# Editing an antibody against a putative pre-16S rRNA nuclease

A lone proline sits at the centre of this site, between two valines and ringed by charged side chains. It belongs to our target, a putative pre-16S rRNA nuclease from Actinomycetota, and the binder is an antibody Fv. Every structure and binding effect here is computed, and none is measured.

Target sequence: MKIVALDFGSARTGVAVSDATGTIARPLEVVERASSPDGLARVRAIVHEQEAERVVVGLPLTLRGEQGSQALATEEFVRALQDALEVPVESYDERFTTTLAAGAPGTAPEDARAAAHLLDSYLTRMRAR

Starting design: VH: EVKLLESGPGLVQPSQTLSLTCTVSGFSLTDHSTSWVRQPPGKGLEWIAAIRLKGSKYYNSALKSRLSINRDTSKSQVFLKMNSLQTEDTAIYFCTRNHSGRIFKYWGPGTMVTVSS VL: DIQMTQSPPSLSASLGDKVTITCQASQDINDKLAWYQQKPGKAPRQLIRYASRLELGTPSRFSGSGSGRDFSFSISNVASEDIASYYCLQFYDGWTFGAGTKLEIK

Here is the predicted structure of the unmutated complex.
Amino acid sequence: MKIVALDFGSARTGVAVSDATGTIARPLEVVERASSPDGLARVRAIVHEQEAERVVVGLPLTLRGEQGSQALATEEFVRALQDALEVPVESYDERFTTTLAAGAPGTAPEDARAAAHLLDSYLTRMRAR
Amino acid sequence: EVKLLESGPGLVQPSQTLSLTCTVSGFSLTDHSTSWVRQPPGKGLEWIAAIRLKGSKYYNSALKSRLSINRDTSKSQVFLKMNSLQTEDTAIYFCTRNHSGRIFKYWGPGTMVTVSS
Amino acid sequence: DIQMTQSPPSLSASLGDKVTITCQASQDINDKLAWYQQKPGKAPRQLIRYASRLELGTPSRFSGSGSGRDFSFSISNVASEDIASYYCLQFYDGWTFGAGTKLEIK
């Protein structure tokens, strides 16, 4: 199962994709203003180009599991994607993700590398289910 | 306006191969996924097969060994073949287009296929 | 494969009643459930997506709820035009319809 993961931010959204077996996550790109009409269209194009079967969006809950303003904005974005995409979209609790603070690693943008960490966490938990 | 129309043989004998055609209009097969769903008389709905935008093919695991889905994008047609027909394959066969979250929104009227000796 | 258990197989109701149909998934499917109405001789019509979100044109007397494995669909104030079969569909991994519920009016 090929999966696209989004690390949503109102200005910049990191995108990662799995391989066809759903085993390895890699950073892909950054989408500007992903909740705008042009941003949603770019996400749809990525999902089409990658032939993704599912989209996962990180849900930034507080450590106590509460929804702050960013979590509410993320849920609105998830609903917009669910209307725009032909594949299932789900939110995934980011508290399960071990994310290292970005330094100067690799050639991929920081936001896209964060999305890859999110996707790796999701793939690991999906296999344990 | 999105339209899908199924066509098929109506009556087929056991052990033969079913060939169905779905002709679509109002959208491109390269922009949307298309599925086949069947319904035996008086029974429930069963998803059979799908073909996605770039031509990737998916089959119901119970039927996979007997199924083949193909398309001709230039003719706006999707094809379903089912080998080794049995009387249990008697059903209305629907062509449907995916929408929002892999959910079937646009349906053809269906075509009845009767498998009988 | 994900199995869907839909109950009841049939319902008889009076006009104005509230009726409830349930679906249970064999595994957690989050909110990836849709509800369909099929009138005799017609193609199915989508009523609800993502467990609880009404499709455009679905009357507000229809509702859905649930997540995970247990889902409900309700019709309040049942009307004669609601005579149909109703199906759930999981779309989390592949597609599986429930067996259906036939609604009749007394």

Numbering runs sequentially along each chain. Antibody residues carry VH or VL, and unprefixed residues are the target's. Each trial edits the best design so far, called the reference.

## Trial 1: VL F91L

VL Phe91, in CDR-L3, packs against the target's Pro88. Is complex formation favoured or disfavoured by leucine here?

Prediction: Strongly disfavoured. No reliable pose emerges. Aromatic faces stack well on proline rings, and leucine probably cannot replace that fit.

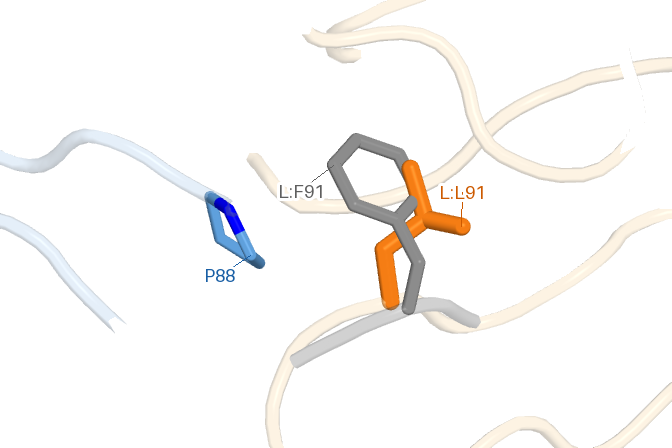
VL F91L overlaid on the reference pose near Pro88, with the old side chain gray, the new one orange and the target blue. Throughout, dashed lines are the polar contacts of just the one model drawn; the text counts only contacts that most of the models share.

## Trial 2: VH T30S, L53V, S100P and VL R53I

VH Thr30 and VH Leu53 contact His48, while VH Ser100 rests against Asp83. VL Arg53 touches Arg79, hydrogen-bonds to Gln82 and pairs with Asp83. Are these edits expected to enhance or reduce affinity?

Prediction: Reduce it sharply. The complex cannot be placed with confidence. Isoleucine cannot make arginine's polar contacts, though any of the edits could contribute.

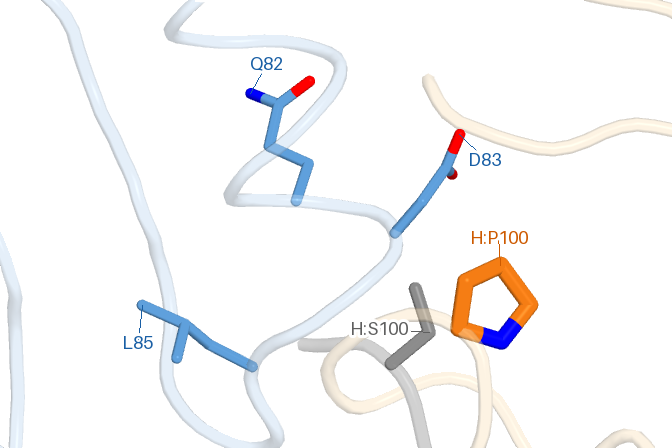
VH S100P beside Gln82, Asp83 and Leu85.

## Trial 3: VH R102E and VL Y50R

VH Arg102, in CDR-H3, bonds backbone to backbone with Glu86 and lies against Val87 and Pro88. VL Tyr50 packs on Gln82 and hydrogen-bonds to the Val89 backbone. Does this pair reduce binding?

Prediction: Yes, greatly. The binding mode becomes uncertain. An acid near Glu86 may be repelled, and losing the tyrosine ring may also matter.

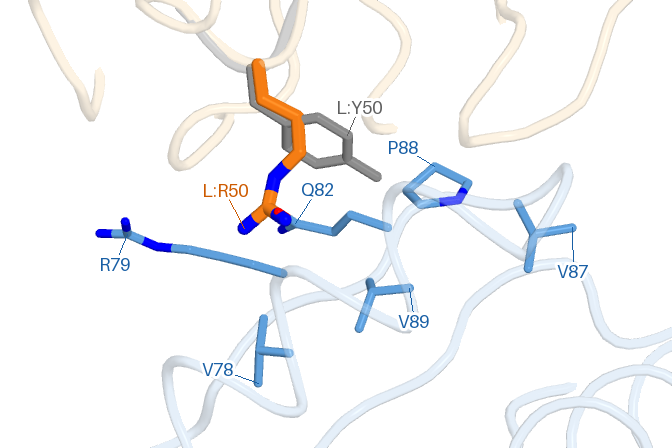
VL Y50R overlaid on the reference pose near Arg79, Gln82 and Val89.

## Trial 4: VH H99G

VH His99, in CDR-H3, only grazes Glu86. Which binds more tightly, the glycine variant or the reference?

Prediction: The variant, which becomes the reference. Glycine also makes little contact, but VH Arg97 gains a salt bridge to Glu86 and the VH Lys54 backbone bonds to Glu51. The VH Ser33 backbone loses its bond to Glu86. Removing bulk may let the loop settle differently.

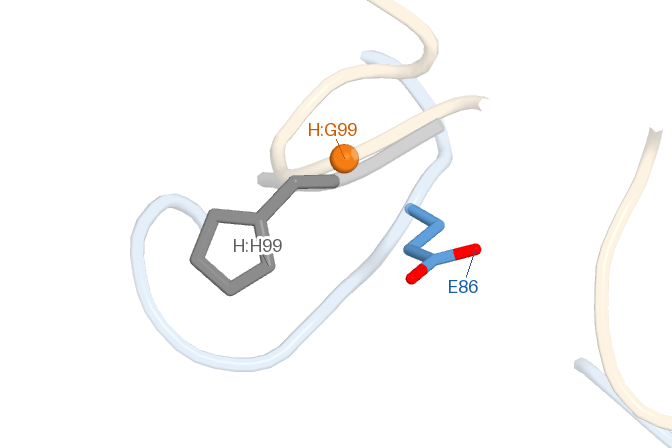
VH H99G beside Glu86.

## Trial 5: VH R102D and VL R53G

VH Arg102 contacts the Glu86 backbone and Pro88, while VL Arg53 engages Gln82 and Asp83. Do these edits give the target a stronger partner?

Prediction: No, a much weaker one, with no dependable pose. Removing two positive charges and adding an acid probably suits this acidic surface poorly.

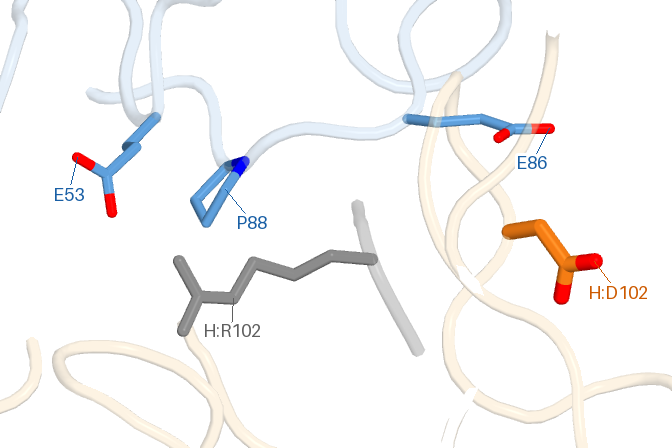
VH R102D overlaid on the reference pose near Glu53, Glu86 and Pro88.

## Trial 6: VL Y92H

VL Tyr92, in CDR-L3, packs against Arg54 and hydrogen-bonds to both Arg54 and Arg129. Does histidine favour or disfavour the complex?

Prediction: It heavily disfavours it, leaving the pose unresolved. The smaller ring likely lacks tyrosine's reach and packing surface.

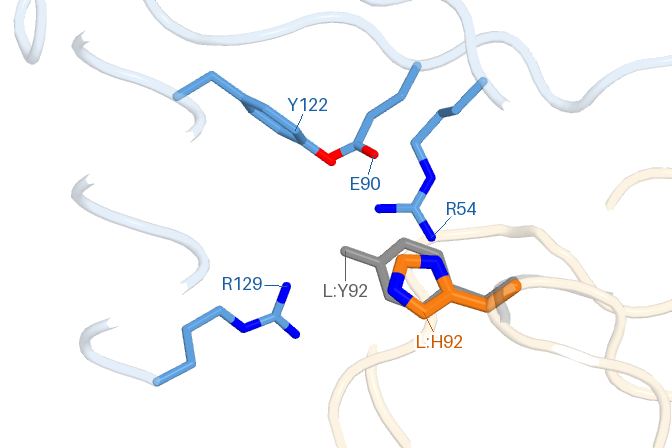
VL Y92H overlaid on the reference pose among Arg54, Glu90, Tyr122 and Arg129.

## Trial 7: VH R52Q, N98G, G99N and G101N

VH Arg52 hydrogen-bonds to the backbone of Glu51 and Ala52. VH Asn98 and VH Gly99 brush Glu86, and VH Gly101 pairs with the Leu85 backbone. Should we expect enhanced or reduced affinity?

Prediction: Greatly reduced. No convincing complex forms. Moving glycines could reshape CDR-H3, but that effect cannot be separated from losing the arginine.

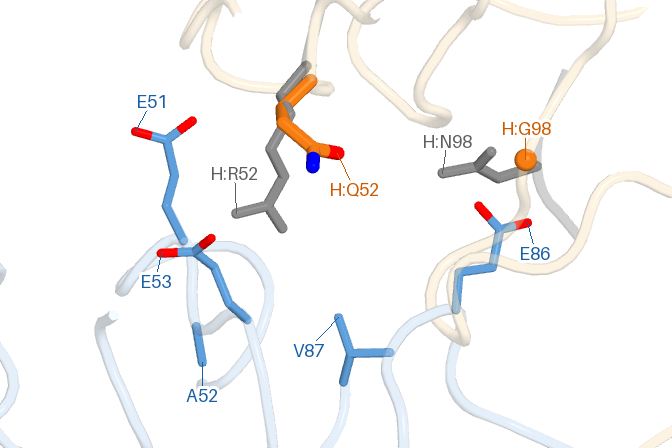
VH R52Q and N98G overlaid on the reference pose near Glu51, Ala52 and Glu86.

## Trial 8: VH R52T and VL Y92E

VH Arg52 holds the Glu51 and Ala52 backbone, while VL Tyr92 engages Arg54 and Arg129. Do these edits reduce binding?

Prediction: Yes, severely, and no pose is trustworthy. Threonine is probably too short to stand in for arginine. Glutamate might suit the target's arginines, but it gives up the ring and brings a negative charge near Glu90.

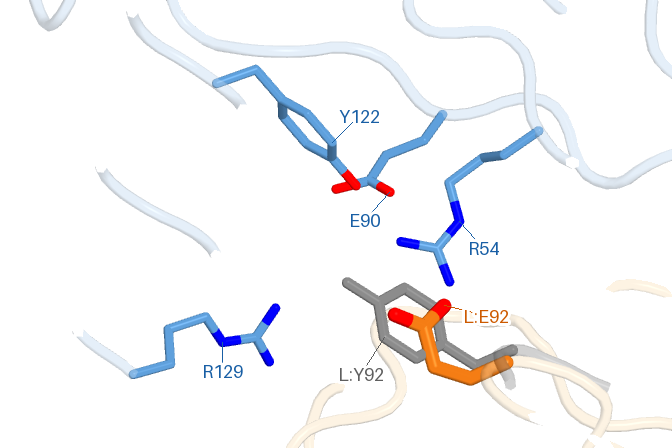
VL Y92E overlaid on the reference pose among Arg54, Glu90, Tyr122 and Arg129.

## Trial 9: VL N30R

VL Asn30, in CDR-L1, scarcely reaches Glu90. Compare the arginine variant with the reference: which binds more tightly?

Prediction: The variant, so the edit is kept. VL Arg30 forms a salt bridge with Glu90, which apparently outweighs sitting near the positive Arg129.

CDR-H3 contacts shift too. VH Asn98 meets Glu86 and VH Ser100 bonds to the Ala84 backbone, while VH Arg97 loses its salt bridge and VH Arg102 lets go of the target.

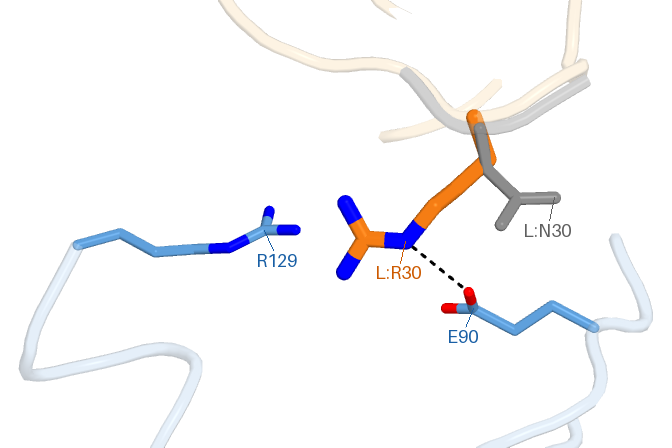
VL N30R beside Glu90 and Arg129.

## Trial 10: VH N98I

VH Asn98 now packs against Glu86. Does isoleucine make a stronger partner for the target?

Prediction: No, a far weaker one, without a settled pose. In this version of the loop, a branched hydrophobic side chain may fit badly beside the acid.

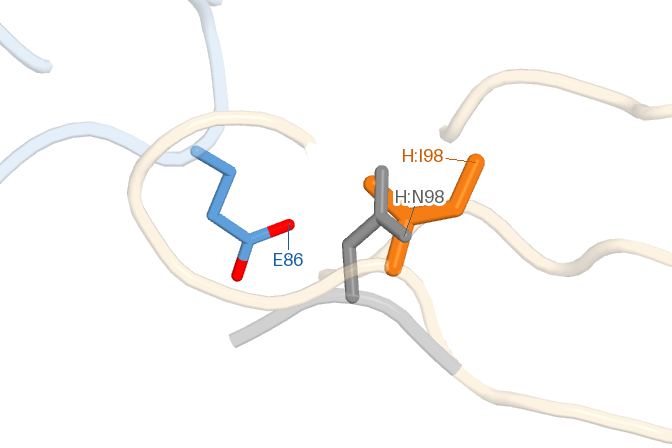
VH N98I overlaid on the reference pose near Glu86.

## Trial 11: VH R102G

VH Arg102 now has no persistent contact with the target. Is complex formation favoured or disfavoured by glycine?

Prediction: Strongly disfavoured. The model finds no clear docking arrangement. Contacts do not explain this, though glycine may leave this loop too flexible.

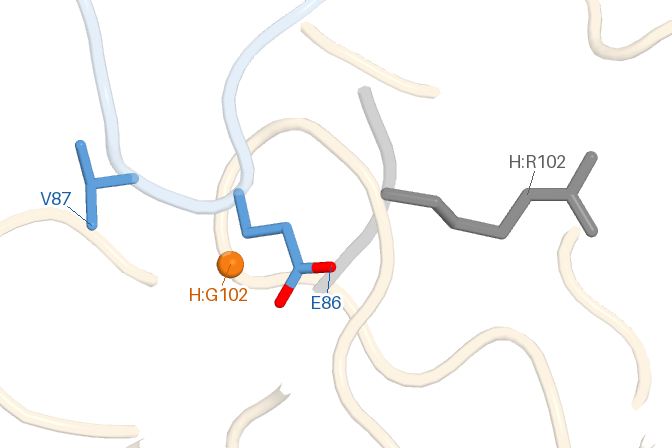
VH R102G overlaid on the reference pose near Glu86 and Val87.

## Trial 12: VH S100P and R102G

VH Ser100 touches Ala84 and bonds to its backbone, while VH Arg102 makes no steady contact. Is the pair expected to enhance or reduce affinity?

Prediction: Enhance it, and both edits carry forward. VH Pro100 packs on Asp83, and VH Gly102 pairs with the Glu86 backbone. The VH Arg97 salt bridge returns as VH Asn98 draws away from Glu86.

Since glycine alone scores so poorly, proline may supply the rigidity it needs. Proline is not tested alone, so the gain belongs to the pair.

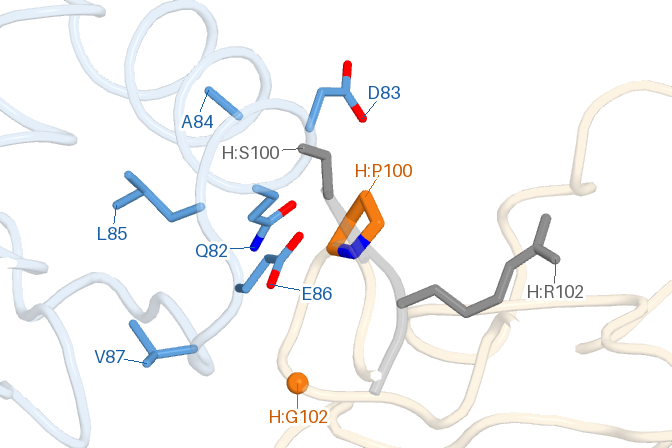
VH S100P and R102G beside the stretch from Gln82 to Val87.

## Trial 13: VH L53Q, N98I, I103T and F104L

VH Leu53, in CDR-H2, packs against His48. VH Asn98 skims Glu86, while VH Ile103 and VH Phe104 have no lasting target contact. Does this set reduce binding?

Prediction: No, it increases it, and all four edits stay. VH Gln53 keeps the packing and adds a hydrogen bond to the His48 backbone. VL Tyr92 gains Glu90 and VL Arg53 meets Arg79, while VH Arg52 loses Ala52 and VH Pro100 leaves Asp83.

The glutamine's bond plausibly helps, but no edit is isolated. VH Ile98 hardly touches Glu86 and is now tolerated, perhaps because its neighbours have changed.

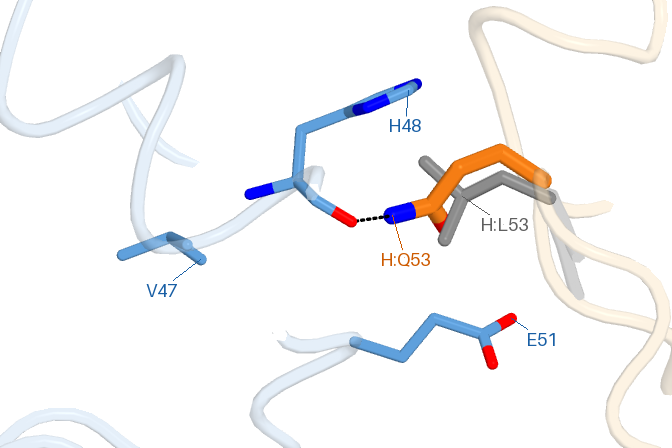
VH L53Q beside Val47, His48 and Glu51.

## Trial 14: VH S56N, R97S and VL R49M, D93S

VH Ser56 hydrogen-bonds to Glu51, and VL Asp93 rests on Met1. VH Arg97 forms a salt bridge with Glu86, as does the framework residue VL Arg49 with Asp83. Which binds more tightly, this variant or the reference?

Prediction: The reference, by a wide margin. VH Asn56 keeps the Glu51 bond, but VL Ser93 only brushes Met1 and Arg54, and contacts around His48 rearrange. Both salt bridges vanish, which is the likeliest cost.

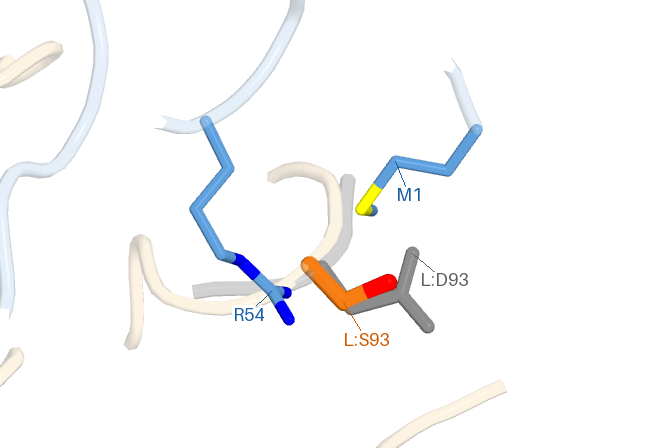
VL D93S beside Met1 and Arg54.

## Trial 15: VH R52L, G102F and VL R53W, D93E

VH Arg52 packs against Glu53, and VH Gly102 pairs with the Glu86 backbone. VL Arg53 contacts Arg79 and Gln82, and VL Asp93 touches Met1. Do these edits give the target a stronger partner?

Prediction: No, a much weaker one, whose placement is uncertain. Bulky rings may crowd the interface, and two more positive charges are removed, so the cause remains open.

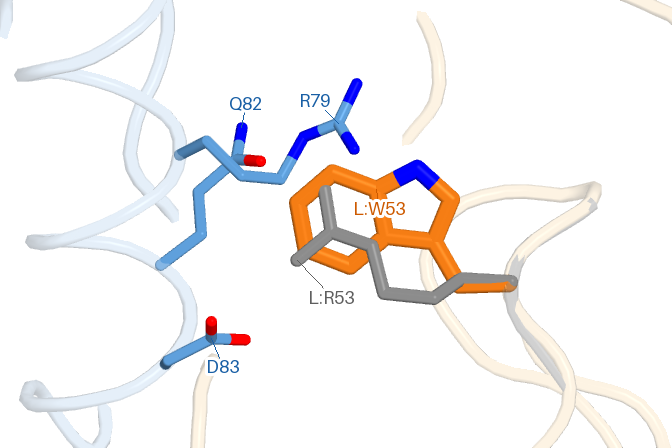
VL R53W overlaid on the reference pose near Arg79, Gln82 and Asp83.

## What the predictions favour

The best design comes from trial 13. It carries VH L53Q, N98I, H99G, S100P, R102G, I103T and F104L, plus VL N30R. It is predicted to bind far better than the start, with a confidently modelled interface.

Final design: VH: EVKLLESGPGLVQPSQTLSLTCTVSGFSLTDHSTSWVRQPPGKGLEWIAAIRQKGSKYYNSALKSRLSINRDTSKSQVFLKMNSLQTEDTAIYFCTRIGPGGTLKYWGPGTMVTVSS VL: DIQMTQSPPSLSASLGDKVTITCQASQDIRDKLAWYQQKPGKAPRQLIRYASRLELGTPSRFSGSGSGRDFSFSISNVASEDIASYYCLQFYDGWTFGAGTKLEIK

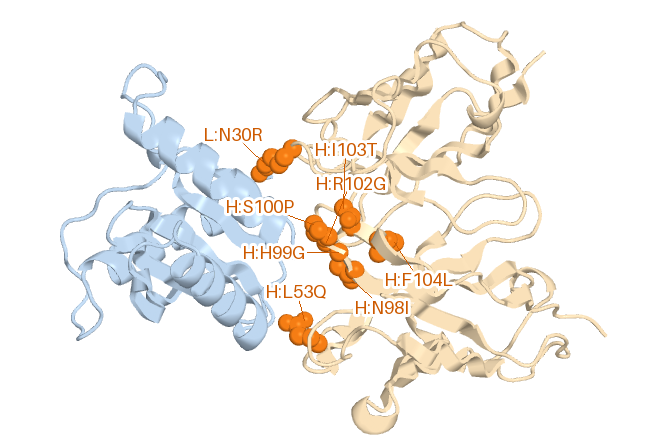
The final complex, with the target pale blue, the binder pale orange and the changed side chains as orange spheres.

The predictions favour aromatic rings at VL Phe91, against Pro88, and VL Tyr92, between Arg54 and Glu90. They also favour arginines facing the target's acids: VL Arg30 at Glu90 and, on less direct evidence, VL Arg49 at Asp83 and VH Arg97 at Glu86.

CDR-H3 meets Leu85 and Glu86 through the backbone of VH Gly101 and VH Gly102, the latter favoured only alongside VH Pro100. VH Gln53 and VL Tyr50 offer polar groups to the backbone at His48 and Val89.

Avoid shrinking the CDR-L3 aromatics, and be wary of acids at VH position 102 or of replacing VH Arg52 and VL Arg53, though those edits are tested only in combinations. Judge CDR-H3 edits together, because the same substitution can be predicted to weaken binding alone and yet belong to a better design.